Scientist: What surface does this antibody Fv cover on its target, the FKBP-type PPIase domain of Ehrlichia ruminantium trigger factor?

The target is: GDKVVVDYQNRIKGKMLKGGDTKDLAVIVGRGLVLKDFEDQLIGMKIGESKSFPIQFPDNYGVAYLVGKSADVSVTVKNIFMMKAI

The starting design is: VH: EVQLVQSGAEVKKPGASVKVSCKASGYTFTEHYIHWVRQAPGQGLEWIGGILPKNGRTKYRQKFQGRVTMTADTSTSTVYMELSSLRSEDTAVYYCARDPYGLKNPLIDNPEQVWGQGTLVTVSS VL: DVQVTQSPSSLSASVGDRVTITCRSSQSLRDFFGINRLSWYLHKPGKAPQLLIYEADKLASGVPDRFSGSGSGTDFTLTISSLQPEDFATYYCMQSYLLPLTFGQGTKVEIK

This is the structural model for those sequences.
Amino acid sequence: GDKVVVDYQNRIKGKMLKGGDTKDLAVIVGRGLVLKDFEDQLIGMKIGESKSFPIQFPDNYGVAYLVGKSADVSVTVKNIFMMKAI
Amino acid sequence: EVQLVQSGAEVKKPGASVKVSCKASGYTFTEHYIHWVRQAPGQGLEWIGGILPKNGRTKYRQKFQGRVTMTADTSTSTVYMELSSLRSEDTAVYYCARDPYGLKNPLIDNPEQVWGQGTLVTVSS
Amino acid sequence: DVQVTQSPSSLSASVGDRVTITCRSSQSLRDFFGINRLSWYLHKPGKAPQLLIYEADKLASGVPDRFSGSGSGTDFTLTISSLQPEDFATYYCMQSYLLPLTFGQGTKVEIK
């Protein structure tokens, strides 16, 4: 339920795509973002920590050119906010 | 010019099947998903599913799973949608539409949207 | 499934009026590349739907600049700055972040 603000870079076959270098993306962990593997990688990360990992886009992803592809993700945690959850 | 041309109107009885064709021209047929969308009278637009002609992979909305089959014939650049076990609720205009994003152009600034002209399918007893 | 809900369901307006239609998503439509996967369509009886706005705020080719889109994440707006006679139609938002692709219920814009 925590809100994590990250910078990240996405690459497919070593190439960064338009919009693949994103700053200050807010992620609320466990809130049903499509890429569970991405959310799972954020668990336990600390402010200032960087991590690189592959992700697999799911078969139900709506962006046609990404269906069934992998991207290499580099993420840096900028802030963590404790959300007052239900 | 990119075009999708659909087969003509159909009248069917409940329990029958219908097969609607969508012939593509003016672009690389294998490089774009083709979606099927319908609109029943007085209702909004409803996505049925889609097919990638390159490899025949399909995705169907759950409510149509088991009743719909989509196929592609690359030799004629034509996709087909077959809907079986028809009910009166299946009366609608059925559209094919090309996904505006191609498999080779993942981040284009001005995607071209193309729809077929629509095919009326009437299911009545 | 991702749900998108439009407001209002219908409206009456005069030529020259500013028209605003909203679309709210059950989850964020911002994809991994920071792109909001929401589109706006115009639909007239007997014609195929026409794309107006893609990626939330980008104007499709051939669409007059009186149409604009705004919003991010879950809340989106289509604006027609000065309604013209050809703009009386039903408008739909559609999310394309996840399959199934889903449409709003539509907003019918009628002449007053």

Colleague: It covers a hydrophobic pocket and the surrounding loops. All structures and outcomes here are computed predictions, not measurements. Numbering is sequential along each chain, and residues marked heavy or light belong to the binder.

Light F32 in CDR-L1 sits in the pocket, among target L35, F38, I55, F57 and V73. CDR-L3 follows the target's N60 to G62 loop, while CDR-H3 meets target K18 and Y65.

Scientist: Does light L99S reduce the binder's affinity for the target?

Colleague: No, predicted affinity seems steady. This CDR-L3 leucine rests against target N60 and G62, with a backbone hydrogen bond to N60. Serine could keep that bond, but its placement is uncertain. The starting sequence remains our working design.

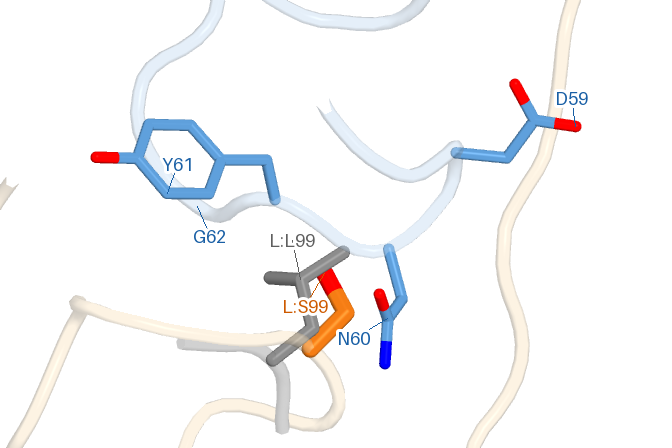
Light L99S near target D59 to G62, with the old side chain gray, the new one orange and target residues blue. In every panel, a dashed line is a polar contact in that particular model; the description keeps to bonds found in a majority of the models.

Scientist: Does heavy P106Y help or hurt?

Colleague: Neither, in the prediction, so it is not kept. Proline in CDR-H3 lies against target Y65 and bonds to it through the backbone. Tyrosine touches Y65 and target L17 but lacks that bond. Elsewhere, new contacts appear while salt bridges to target K18 and D59 disappear, so gains may offset losses.

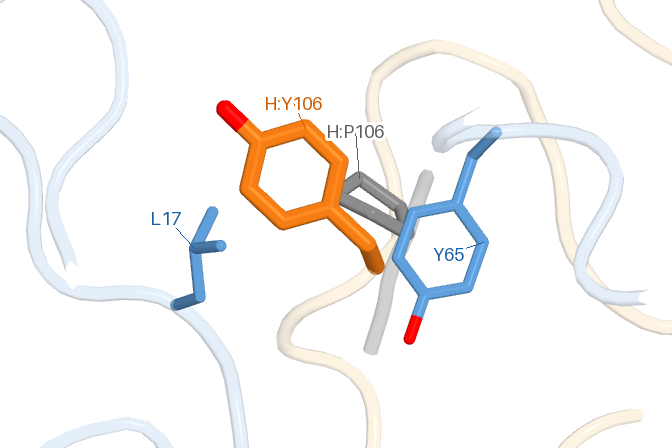
Heavy P106Y beside target L17 and Y65.

Scientist: Could heavy P106F with light R30L give the binder a tighter hold?

Colleague: No, the modelled hold stays similar, and neither is adopted. The proline contacts target Y65, while light R30 in CDR-L1 only grazes target T22 and L25. Neither new residue is placed reliably, so contacts cannot explain this result.

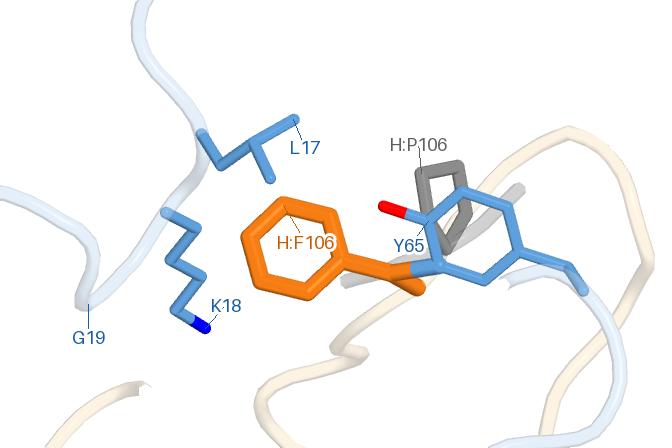
Heavy P106F near target L17, K18, G19 and Y65.

Scientist: Tell me whether heavy P106I with light F32Q hurts or helps binding.

Colleague: It hurts predicted binding, so the working design stands. Both new side chains have uncertain positions. Putting polar glutamine where phenylalanine fills a greasy pocket is plausibly costly, but the proline against target Y65 changes too, so neither takes the blame alone.

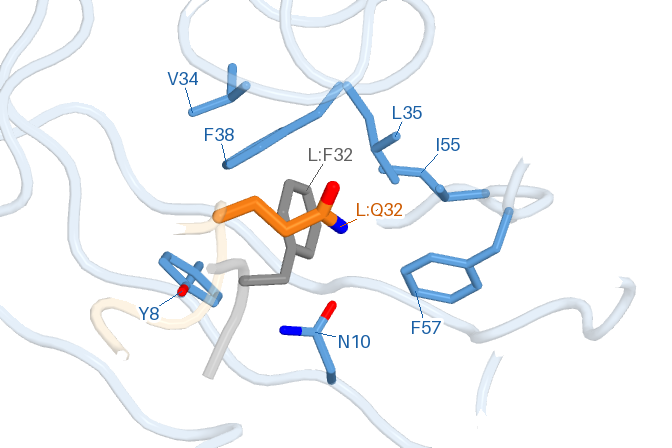
Light F32Q among target Y8, L35, F38, I55 and F57.

Scientist: Would you expect light F32M with light L99K to loosen the hold?

Colleague: No, the expected hold is about the same. Methionine keeps the backbone bonds to target Y8 and N10 and still touches I55 and F57, though it reaches less of the pocket. Lysine keeps the backbone bond to target N60 and adds a bond to the Y61 backbone. Another hydrophobic residue may suffice in the pocket, or lysine may compensate. Neither is carried forward.

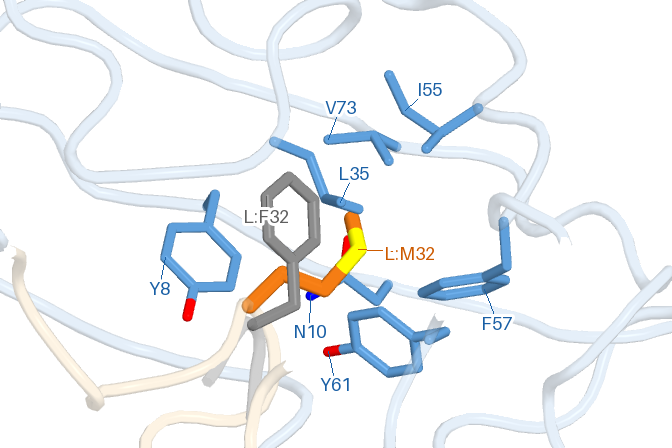
Light F32M with target Y8, N10, I55 and F57.

Scientist: How do you evaluate the effect of heavy P106M with light Q27L on affinity?

Colleague: Computed affinity decreases, and the mutant is dropped. It replaces the proline against target Y65 and a CDR-L1 glutamine that only brushes target G32. With no dependable placement for either replacement, the cause stays open.

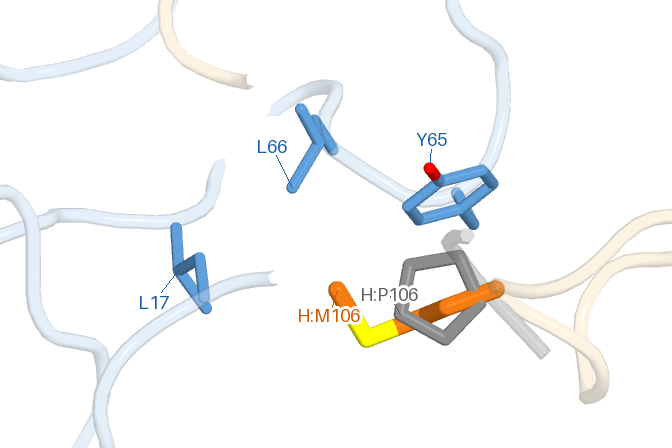
Heavy P106M near target L17, Y65 and L66.

Scientist: Does light L98I reduce affinity?

Colleague: No, it seems steady in the prediction. Leucine in CDR-L3 touches target N60 and Y61, whereas isoleucine keeps only Y61, and light F32 loses contact with target I55 and its bond to N10. Covering Y61 with a similar hydrophobic group may be enough. Leucine stays.

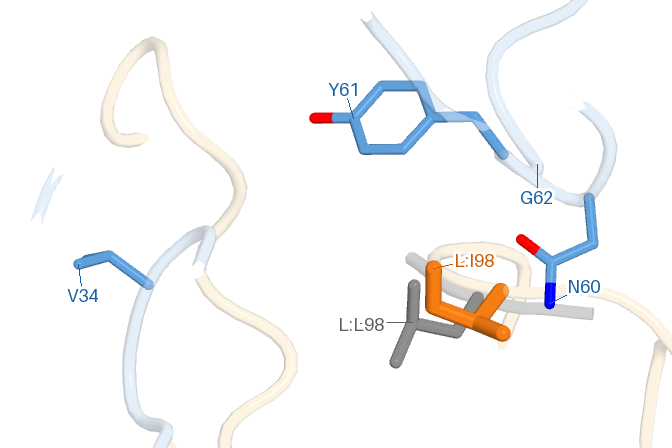
Light L98I beside target V34, N60, Y61 and G62.

Scientist: Do light D31R and light G34M together help or hurt?

Colleague: They help predicted binding, and this mutant becomes the working design. Both original CDR-L1 residues hardly reach the target. Arginine now bonds to the target G32 backbone and leans on V34 and L35, while methionine meets target Y8, L25 and V34. Longer side chains probably cover more hydrophobic surface, though their contributions cannot be separated. Elsewhere, light E55 gains a salt bridge with target K18, and heavy K59 loses its bridge with target D59.

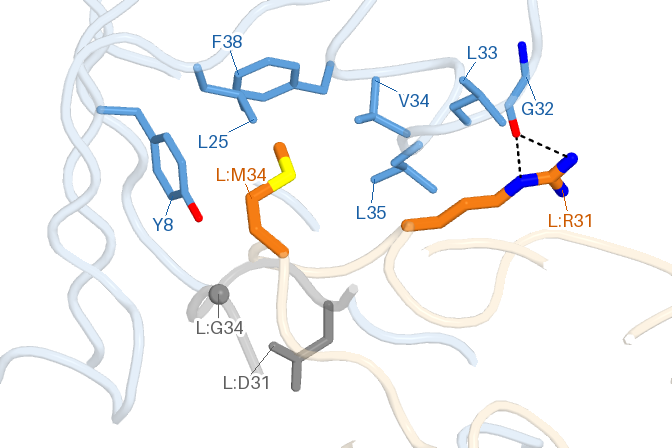
Light G34M and D31R with target Y8, L25, G32, V34 and L35.

Scientist: Could light L99Y tighten the hold?

Colleague: Yes, the modelled hold is slightly tighter, and tyrosine joins the working design. It preserves leucine's contacts with target N60 and G62, adds backbone bonding to N60 and reaches Y61. Its broad ring may suit this loop. CDR-L1 also adjusts: light R30 bonds to target Y8 and T22, light F32 leaves target I55, and light F33 leaves target L17 and F57.

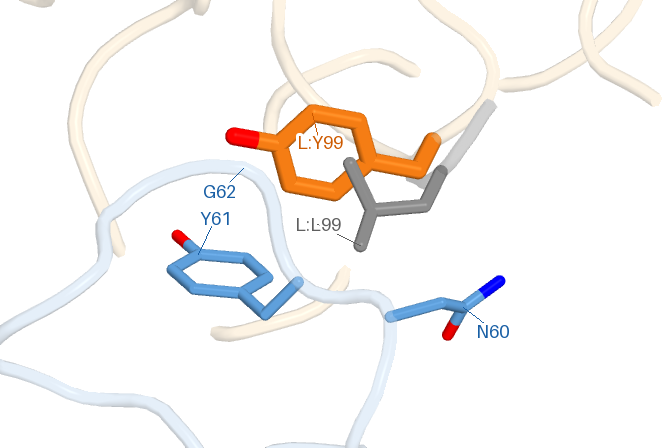
Light L99Y beside target N60, Y61 and G62.

Scientist: Say whether heavy R57N with heavy G102F hurts or helps.

Colleague: It is predicted to hurt, so both are set aside. The CDR-H2 arginine only skims target D59, as the CDR-H3 glycine does target Y65, and neither replacement can be located with confidence. The loop may need glycine's flexibility, but the contacts do not establish that.

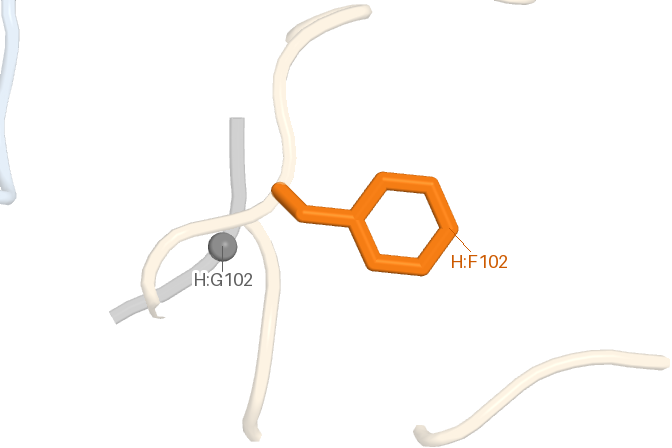
Heavy G102F, with no target residue close enough to be drawn.

Scientist: Would you expect heavy I108Q to loosen the hold?

Colleague: Yes, the computed hold loosens, so isoleucine stays. Its backbone in CDR-H3 bonds to target K18, which glutamine scarcely reaches. Light R30 also loses its bonds to target Y8 and T22, although other contacts form. Isoleucine may support a loop shape that presents the backbone to the target.

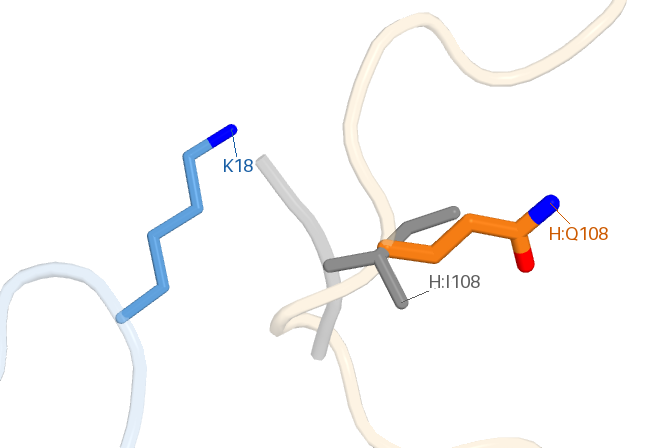
Heavy I108Q near target K18.

Scientist: What effect does heavy N105D with heavy L107N have on affinity?

Colleague: No discernible effect is predicted, and neither is kept. Heavy 105 stays at the fringe of target Y65. Asparagine at heavy 107 retains leucine's contact with target K18, bonds to its backbone and reaches L17. Light R30 loses its bonds to target Y8 and T22, perhaps cancelling the gains.

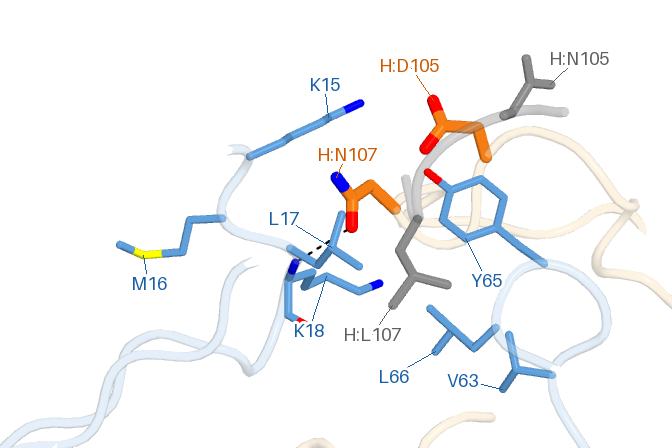
Heavy L107N and N105D near target L17, K18 and Y65.

Scientist: Does light F33L with light L98S reduce affinity?

Colleague: Yes, predicted affinity falls sharply, and the working design stands. In that design light F33 now occupies the pocket, against target Y8, V34, F38, I55 and V73, while light L98 covers target N60 and Y61. The mutant's arrangement is unclear. Shrinking both side chains probably sacrifices hydrophobic packing, but either could dominate the loss.

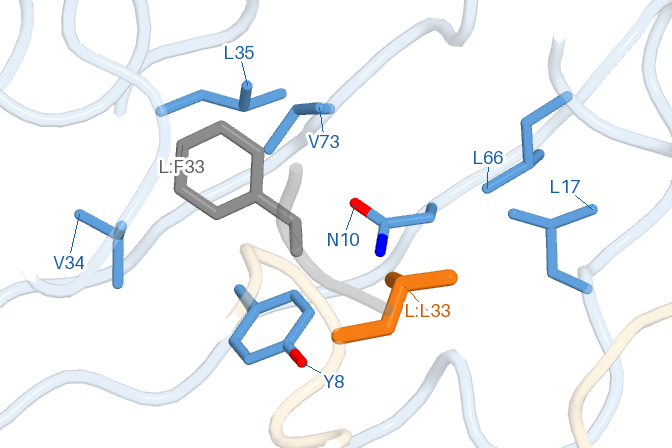
Light F33L among target Y8, N10, V34 and V73.

Scientist: Does heavy K104D with light Y97F help or hurt?

Colleague: It helps in the prediction, and both enter the working design. The CDR-H3 lysine only brushes target Y65, and aspartate makes no lasting contact. Phenylalanine in CDR-L3 keeps tyrosine's contact with target Y61 and its backbone bond to G62. These local contacts do not explain the gain. It may be indirect, since light M34 gains target G19 and G20 and light F32 bonds to target N10.

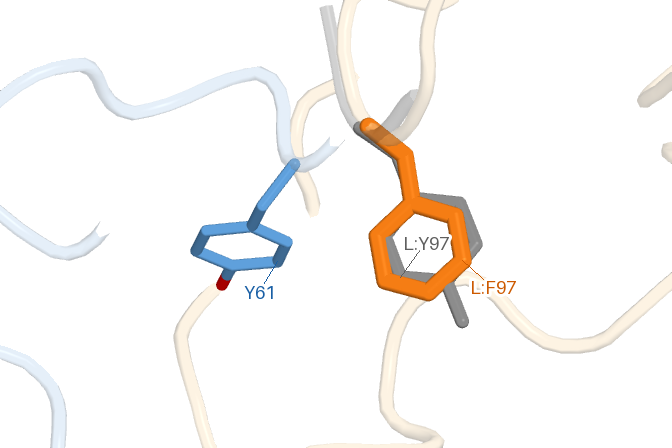
Light Y97F beside target Y61.

Scientist: Could heavy N105W with light F33I give a tighter hold?

Colleague: No, the predicted hold is looser, and the mutant is dropped. Tryptophan reaches target K15, M16, L17 and Y65, where asparagine has no stable contact. However, isoleucine lies against target F57 and L66, away from phenylalanine's partners Y8, V34, F38, I55 and V73. Light R30 also loses its bonds to target Y8 and T22. New contact at the rim may not repay losses in the pocket, though neither replacement is tested alone.

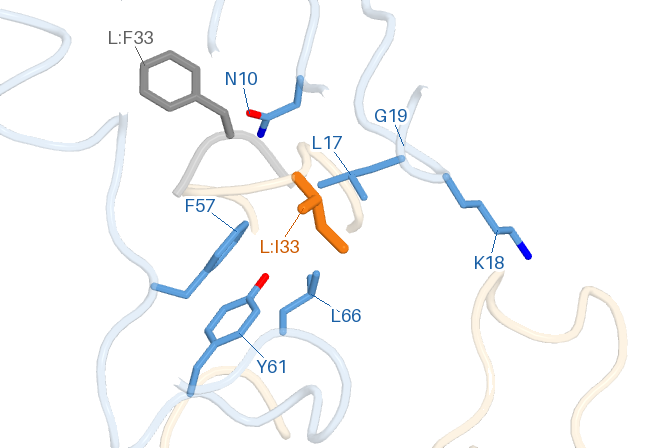
Light F33I near target N10, L17, F57 and L66.

Scientist: Which design comes out best overall?

Colleague: The one carrying light D31R, G34M, Y97F and L99Y with heavy K104D. Its predicted binding is far better than at the start, with moderate confidence in the modelled interface.

Its sequence is: VH: EVQLVQSGAEVKKPGASVKVSCKASGYTFTEHYIHWVRQAPGQGLEWIGGILPKNGRTKYRQKFQGRVTMTADTSTSTVYMELSSLRSEDTAVYYCARDPYGLDNPLIDNPEQVWGQGTLVTVSS VL: DVQVTQSPSSLSASVGDRVTITCRSSQSLRRFFMINRLSWYLHKPGKAPQLLIYEADKLASGVPDRFSGSGSGTDFTLTISSLQPEDFATYYCMQSFLYPLTFGQGTKVEIK

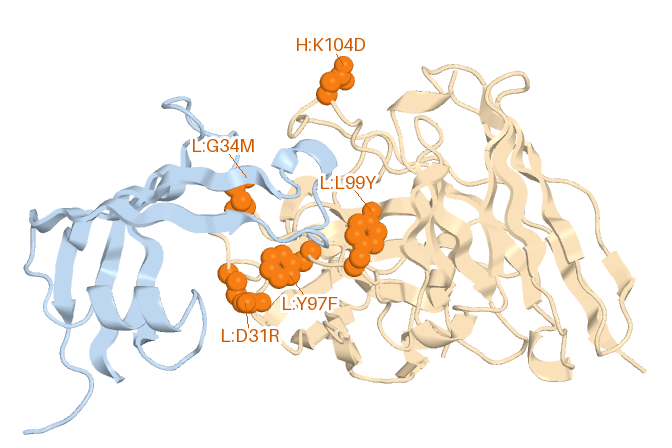
The final complex, with the target pale blue, the binder pale orange and side chains that differ from the start as orange spheres.

Scientist: So what does this target want from a binder?

Colleague: The predictions favor large hydrophobic side chains on CDR-L1. Light F33 fills the pocket, light F32 lies against target F57, P58 and Y61, and light M34 ends up among target L17, G19, G20, F57 and L66. Light R30 supplies hydrogen bonds to target Y8 and T22. Light R31 arrives with M34, but has no prominent final contact.

Along the target's N60 to G62 loop, they favor backbone hydrogen bonds, with aromatic residues at light 97 and 99 and an aliphatic one at light 98. On the heavy chain, P106 meets target Y65, though tyrosine is tolerated, while L107 and the acidic D109 engage target K18.

They disfavor glutamine at heavy 108. With less certainty, because these replacements come in pairs, they also disfavor a polar residue at light 32, smaller aliphatic residues at light 33, serine at light 98 and bulk at heavy 102.